# A minibinder on the helices of an ORF6C domain

The starting design was a 70-residue helical minibinder that laid its second and third helices against an ORF6C domain-containing protein from Bacillales. All structures and outcomes described here were computed, and none was measured.

Target sequence: MGVEQETLHLGEQRRIQKAIAGKVYELESNPAVHPELFKKLYREIKSRFEVSTYKEVKREDLQEVIRYIEGWAPRKVS

Starting binder: MNAALEEEEEEEITRDDIRFFEMLKRRLRLLKEAARKKGDPEYEELVREQKEFLRRFRRAIERSLARQAQ

Folding the sequences together gives this model.
């Protein structure tokens, strides 16, 4: 029977959310800009990992997703 | 096979998790404001996903606290 984990547990989803929040705050200390950064990063995660929502990332890819987030920076876009 | 059917949501909720929850509530407020001001459906989708996540996170916190109060 299905022994594989097909969905992320809440704790694993929390790890992704923490990585996103930490990165956005690190890039910009002014909260007014955070929604735009969050939107961009969320969208790029979905595109890079070919998922419709971050919750669909496979457990095997969790470390790679976090590394991607931690290394993420938007280009110098004004 | 004992209670292996499921005991999925057995998480340890720390003080750090509670602080993070409060920070996420602030973030959600900013996202709601952006969704209202811009009318961007992408922001509305983000708000919906974050509300659902926070709802589940809050329930995990409440279960943890209720357990400690016994």
């Amino acid at each position: 029977m299905g022994v594989e984990q097909e969905t992320l547990h809440l704790g694993e989803q929390r790890r992704i959310q923490k990585a996103i929040a930490g990165k956005v705050y690190e890039l910009e200390s002014n909260p007014a800009v955070h929604p735009e950064l969050f939107k961009k990063l969320y969208r790029e995660i979905k595109s890079r990992f070919e998922v419709s929502t971050y919750k669909e990332v496979k457990r095997e890819d969790l470390q790679e997703v976090i590394r991607y987030i931690e290394g993420w920076a938007p280009r110098k876009v004004s | 096979m004992n209670a292996a059917l499921e005991e999925e949501e057995e998480e340890e909720i720390t003080r750090d998790d509670i602080r993070f929850f409060e920070m996420l509530k602030r973030r959600l407020r900013l996202l709601k404001e952006a969704a209202r001001k811009k009318g961007d459906p992408e922001y509305e989708e983000l708000v919906r996903e974050q509300k659902e996540f926070l709802r589940r996170f809050r329930r995990a916190i409440e279960r943890s606290l209720a357990r400690q109060a016994q």

On binder helix 2, F20 lay against target Q17, K18 and A21, while L30, L31 and A34 covered the region of target P31 and P35. On helix 3, Y43 and L46 met the stretch from target P35 to Y42, and F53 and F57 reached the patch around target R14. The binder's E11, D17, D40 and E42 formed salt bridges with the target's arginines and lysines. Below, residues belong to the binder unless marked as the target's.

## The ends of the binder

Introducing M1N+F57Y in the first round raised predicted binding, and this variant became the working design. Position 1 had no steady target contact with either side chain, and Y57, on helix 3, rested on target R14 as the phenylalanine had. Either ring can lie along an arginine side chain. The salt bridge to target K18 passed from D17 to D16, but the contacts did not reveal which replacement helped.

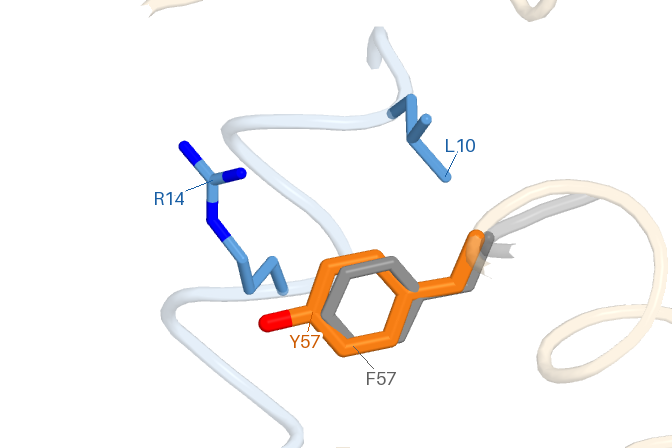
F57Y beside target L10 and R14, with the old side chain in gray, the new one in orange and target residues in blue. The close-ups each come from a single predicted structure, whose polar contacts are dashed; the text goes by what most predictions agree on, which may be fewer bonds.

The next round, L5A, was a regression in predicted binding. Neither residue at this helix 1 position touched the target steadily, although A34 lost its contact with target P35. An indirect effect on the binder's fold is possible, but the cause remained unclear.

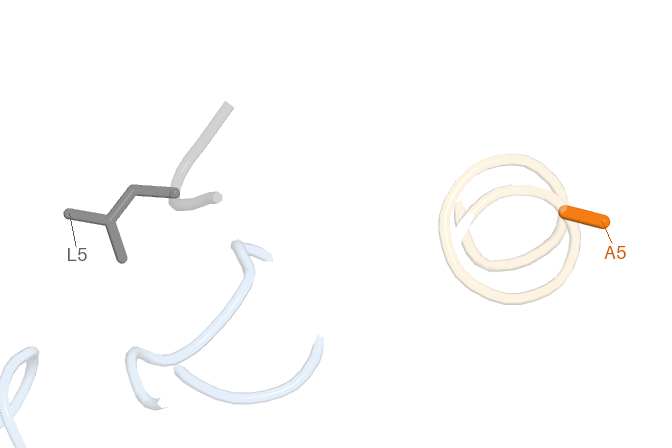
L5A, with the old binder laid onto the new pose and no target residue near enough to draw.

## The surface from target P31 to R43

L5Q+L46Q, applied to the working design, yielded a much looser binder in the prediction. Position 5 still made no steady contact. On helix 3, L46 had packed against target K39 and Y42; glutamine kept only Y42, and Q50 lost its hydrogen bond to that tyrosine. A polar amide may suit this largely nonpolar surface poorly, though position 5 could also have contributed.

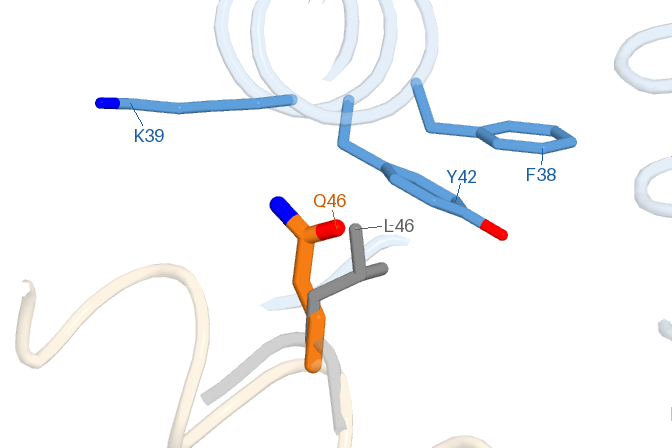
L46Q among target F38, K39 and Y42.

In a word, the prediction for E42D was worse. The shorter acid on helix 3 still touched target K39 and paired with target R43. Elsewhere, D17 regained target K18, and L30 took up contact with target P35 as A34 lost it. Aspartate has less reach and favors helices less than glutamate, which may explain a cost that the retained contacts did not.

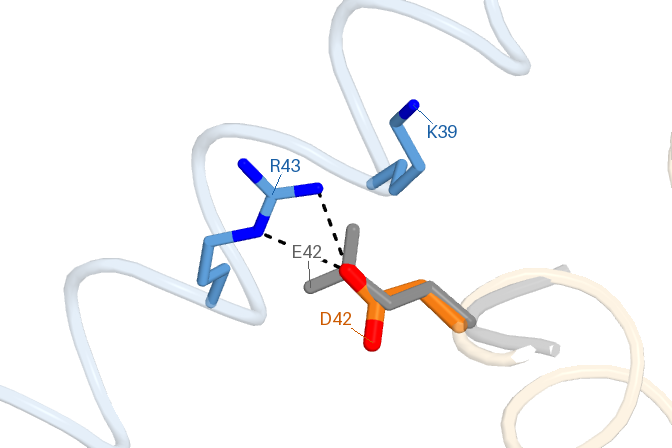
E42D beside target K39 and R43.

Predicted affinity after L30F+L31I was greatly reduced. On helix 2, L30 had only grazed target P31 and P35, whereas phenylalanine packed against both. Isoleucine kept the contact of L31 with target P35. More contact evidently did not ensure a better fit: the bulky ring or the beta-branched isoleucine may have strained the helix's packing.

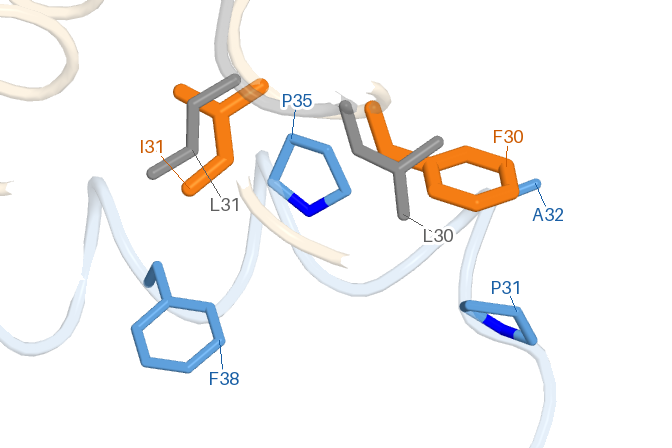
L30F and L31I near target P31, A32, P35 and F38.

## The patch around target R14

The computed consequence of E11S+F53M was weakened binding. Serine gave up the salt bridge from loop residue E11 to target R14. On helix 3, F53 had spanned target L10, Q13, R14 and Q17, while methionine reached only L10 and Q13. New contacts from R27 and Y57 appeared, but Q50 lost its hydrogen bond to target Q17. Both replacements withdrew from the target's arginine, so either could have been responsible.

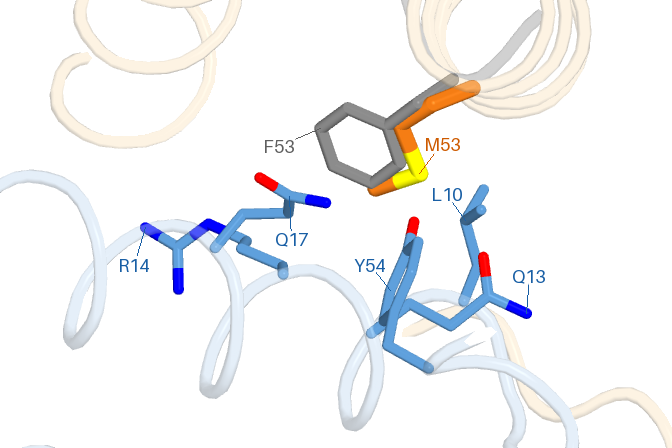
F53M with target L10, Q13, R14, Q17 and Y54.

## Target Y25 and the aromatic pair F38 and Y42

Introducing M23D+L46F lowered predicted binding sharply. On helix 2, aspartate preserved the contact of M23 with target Y25 and added a hydrogen bond to it. Phenylalanine at 46 kept target Y42 but traded target K39 for F38. Partly burying a charge or crowding the aromatic pair could each have outweighed the new bond.

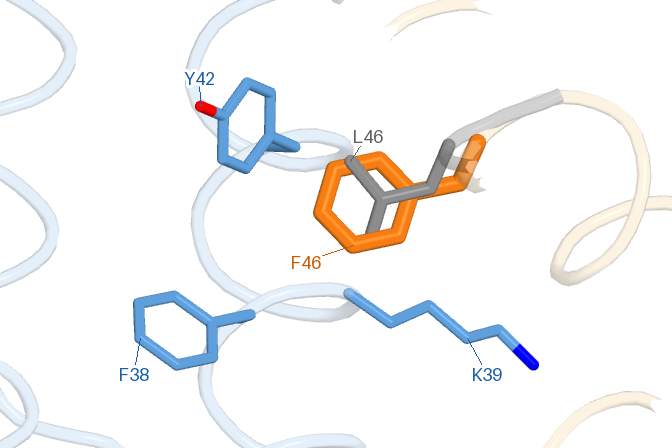
L46F against target F38, K39 and Y42.

## Target L10 and its neighbors

Next came E11L, an improvement in predicted binding that became the working design. The loop's salt bridge to target R14 gave way to packing against target L10 and R14. An exposed ion pair competes with water and often contributes little, whereas leucine can cover both a neighboring leucine and the hydrocarbon stem of an arginine. This probably explained the gain, and the earlier serine would have been too small and polar to do the same.

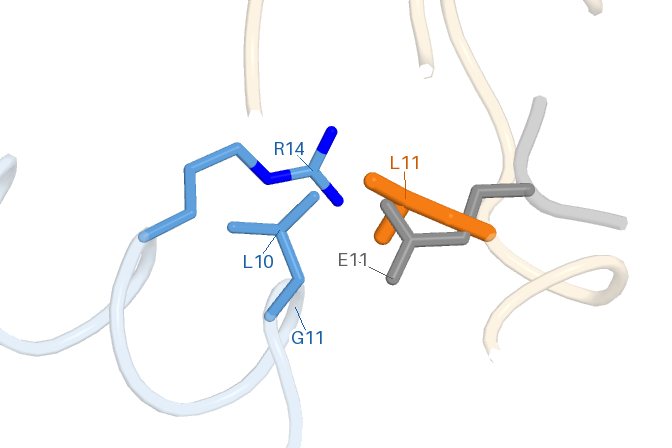
E11L beside target L10, G11 and R14.

E44I+Y57F yielded a binder predicted to be tighter, and both replacements were carried forward. Position 44, on helix 3, had no steady target contact before or after, and the restored F57 still lay on target R14. Elsewhere, L11 extended to target G11 and D17 paired again with target K18, while E45 lost a salt bridge to target K46 and L46 left target K39. Position 57 had now changed in both directions within favorable pairs, so neither ring could be declared superior.

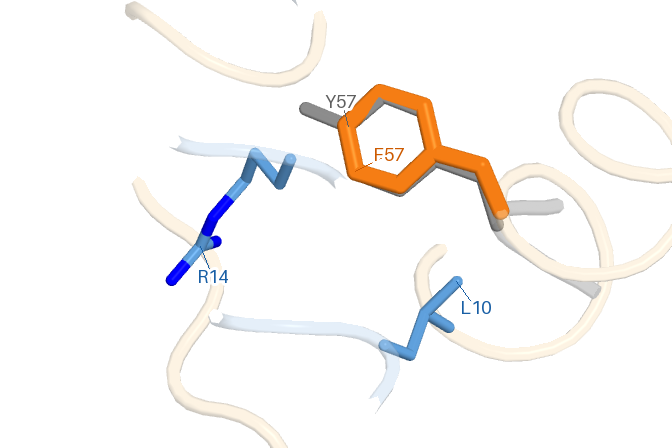
Y57F beside target L10 and R14.

## The aromatic contacts at target A21 and P35

The prediction for F20Q+Y43R was, put briefly, far worse. F20 had covered target Q17, K18 and A21. Y43 had packed against target P35 and K39 and hydrogen-bonded to target E36 and the backbone of target P35 and E36. The variant could not be placed on the target with confidence, so its contacts were unknown. Losing both rings plausibly removed too much support.

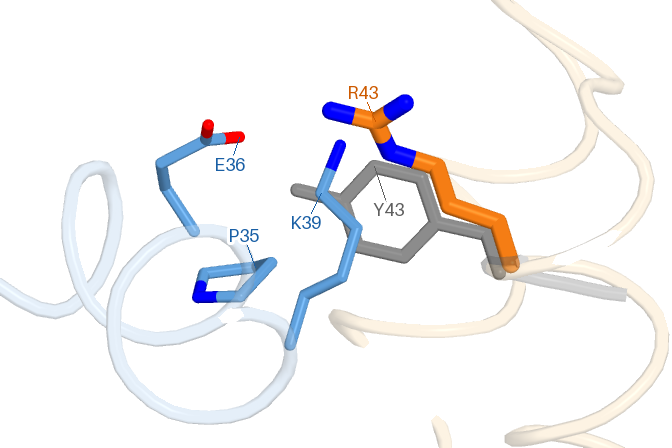
Y43R near target P35, E36 and K39, with the variant laid onto the earlier design's pose.

Predicted affinity after Y43S alone was reduced. Serine hydrogen-bonded to target K39 but reproduced neither the ring's packing nor its bonds to target P35 and E36. The binder shifted, and distant L11 lost target L10, G11 and R14. Tyrosine therefore seemed to help position the whole binder, with a broad ring and a hydroxyl held far from the backbone.

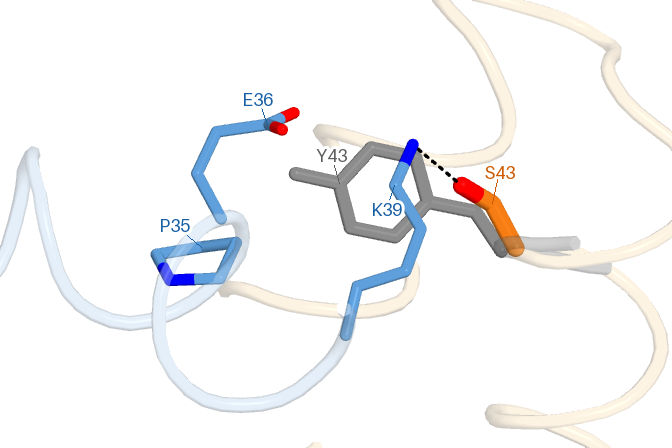
Y43S beside target P35, E36 and K39.

## Between target Q17 and Y42

R27K left computed binding about the same, and the working design kept arginine. From helix 2, both side chains hydrogen-bonded to target Q17 and Y42 and packed against target F38. Lysine also lay against target Y42, while Q50 lost its bond to that residue. Either long, basic side chain apparently supplied a nonpolar stem and a hydrogen-bond donor at a suitable distance.

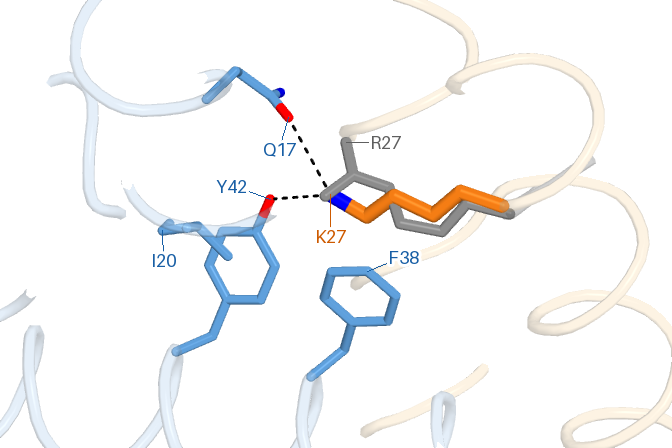
R27K among target Q17, I20, F38 and Y42.

## The basic residues K18, K39 and R43 of the target

Introducing E7K+D40Y greatly lowered predicted binding. E7, on helix 1, had only brushed target H9, while loop residue D40 had paired with target K39. Neither new residue made steady contact. The binder shifted, and L11 lost its packing on target L10 and R14. The missing salt bridge was a plausible cause, although the charge reversal at position 7 could not be excluded.

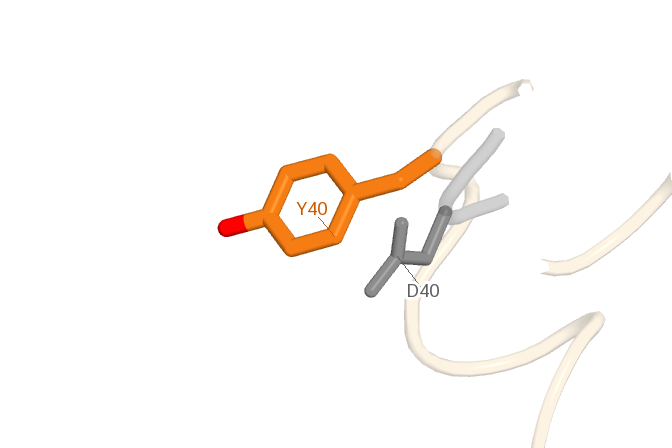
D40Y, with the old binder laid onto the new pose and no target residue close enough to show.

The round with F20Y+D40E was a large regression in predicted binding. Tyrosine at 20 touched target K18 but lost Q17 and A21, while E40 retained the salt bridge to target K39. L11 and E12 lost their contacts with target R14, and Y43 lost its bond to the backbone of target E36. The added hydroxyl may have displaced the ring, or the longer acid may have disturbed the loop.

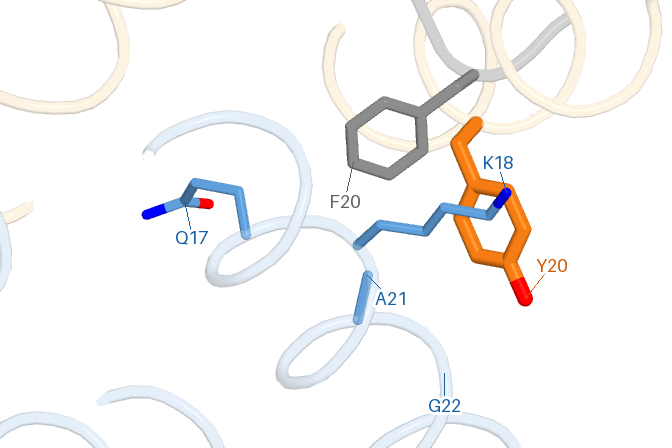
F20Y beside target Q17, K18, A21 and G22.

E42R yielded a far looser binder in the prediction. Glutamate had packed against target K39 and R43 and formed a salt bridge with R43; arginine merely grazed K39. The binder shifted, and L11 again left target L10 and R14. Repulsion from the basic target residues was the likely cause. Together with the smaller cost of E42D, this suggested that charge mattered most here and side-chain length second.

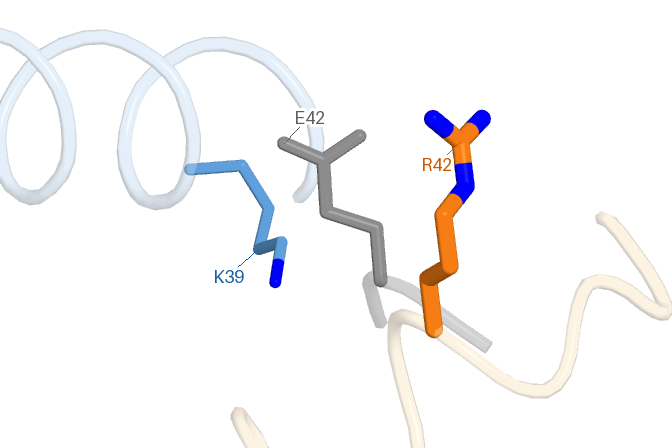
E42R near target K39, with the old binder laid onto the new pose.

For D16E+F20L, the computed verdict was much worse. Glutamate at 16, on helix 2, preserved the salt bridge to target K18, though D17 lost its own. Leucine at 20 kept target K18 but not Q17 or A21, and R27 lost its hydrogen bond to target Q17. Leucine may have lacked the flat breadth of phenylalanine, although no round changed position 20 alone.

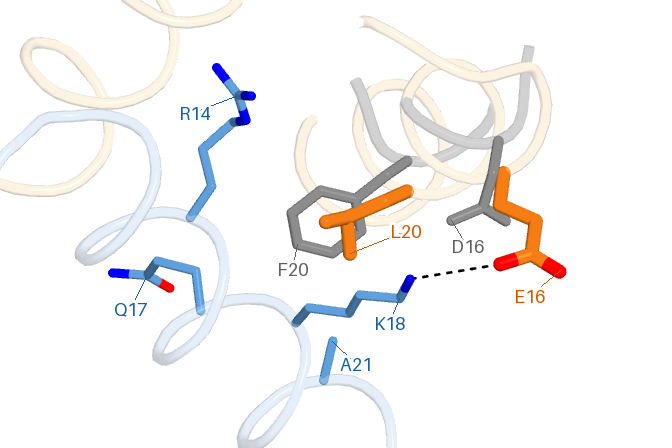
F20L and D16E with target R14, Q17, K18 and A21.

## Target P31 and K39

Predicted affinity after L30Q+D40E was sharply reduced. Glutamine still touched target P31, but E40 now only skimmed target K39. The binder shifted, and L11 and E12 lost their contacts around target R14. An amide may be a poor partner for a proline ring. D40E had also appeared in another strongly unfavorable pair, which cast suspicion on it without isolating its effect.

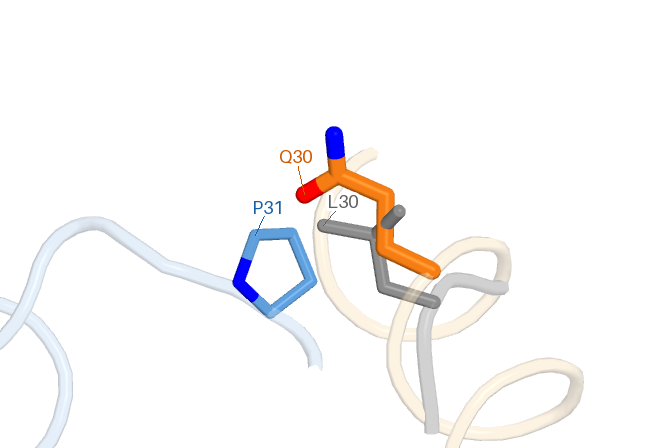
L30Q beside target P31, with the old binder laid onto the new pose.

## What the target favors

The best design overall came from the E44I+Y57F round and differed from the start by M1N+E11L+E44I. Its predicted binding was far better than the starting design's, and its interface was modelled with confidence.

Final binder: NNAALEEEEELEITRDDIRFFEMLKRRLRLLKEAARKKGDPEYIELVREQKEFLRRFRRAIERSLARQAQ

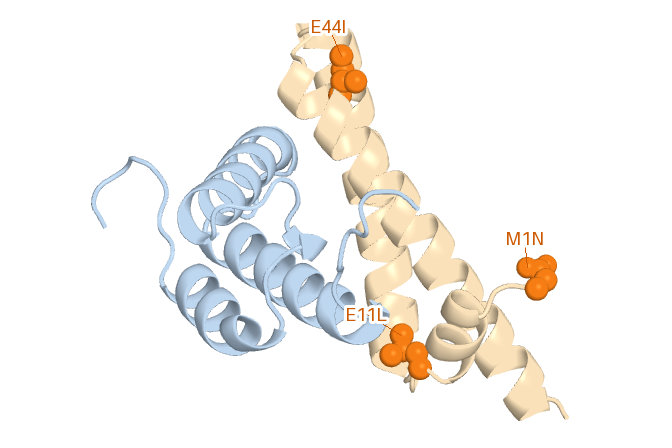
The final complex, with the target in pale blue, the binder in pale orange and side chains that differ from the start as orange spheres.

The clearest preferences came from single replacements. The predictions favored leucine over glutamate at binder position 11, covering target L10 and R14, and tyrosine at 43, packing and hydrogen-bonding around target P35 and E36. They favored glutamate at 42, opposite target R43, and accepted arginine or lysine at 27, between target Q17 and Y42.

Paired replacements gave less certain support to phenylalanine at 20, over target Q17, K18 and A21, and at 53, across the R14 patch. The same held for M23 against target Y25, L30 and L31 on the target's prolines, L46 against target F38 and Y42, and D40 opposite target K39. Either phenylalanine or tyrosine served at 57.

The predictions argued against a positive charge or a shorter acid at 42, a small residue at 43, and trimming L5 despite its lack of steady target contact. More tentatively, they discouraged making the nonpolar contacts polar or bulkier. Overall, they favored well-fitted leucines and aromatic rings along the target's helices, with acids facing target K18, K39 and R43.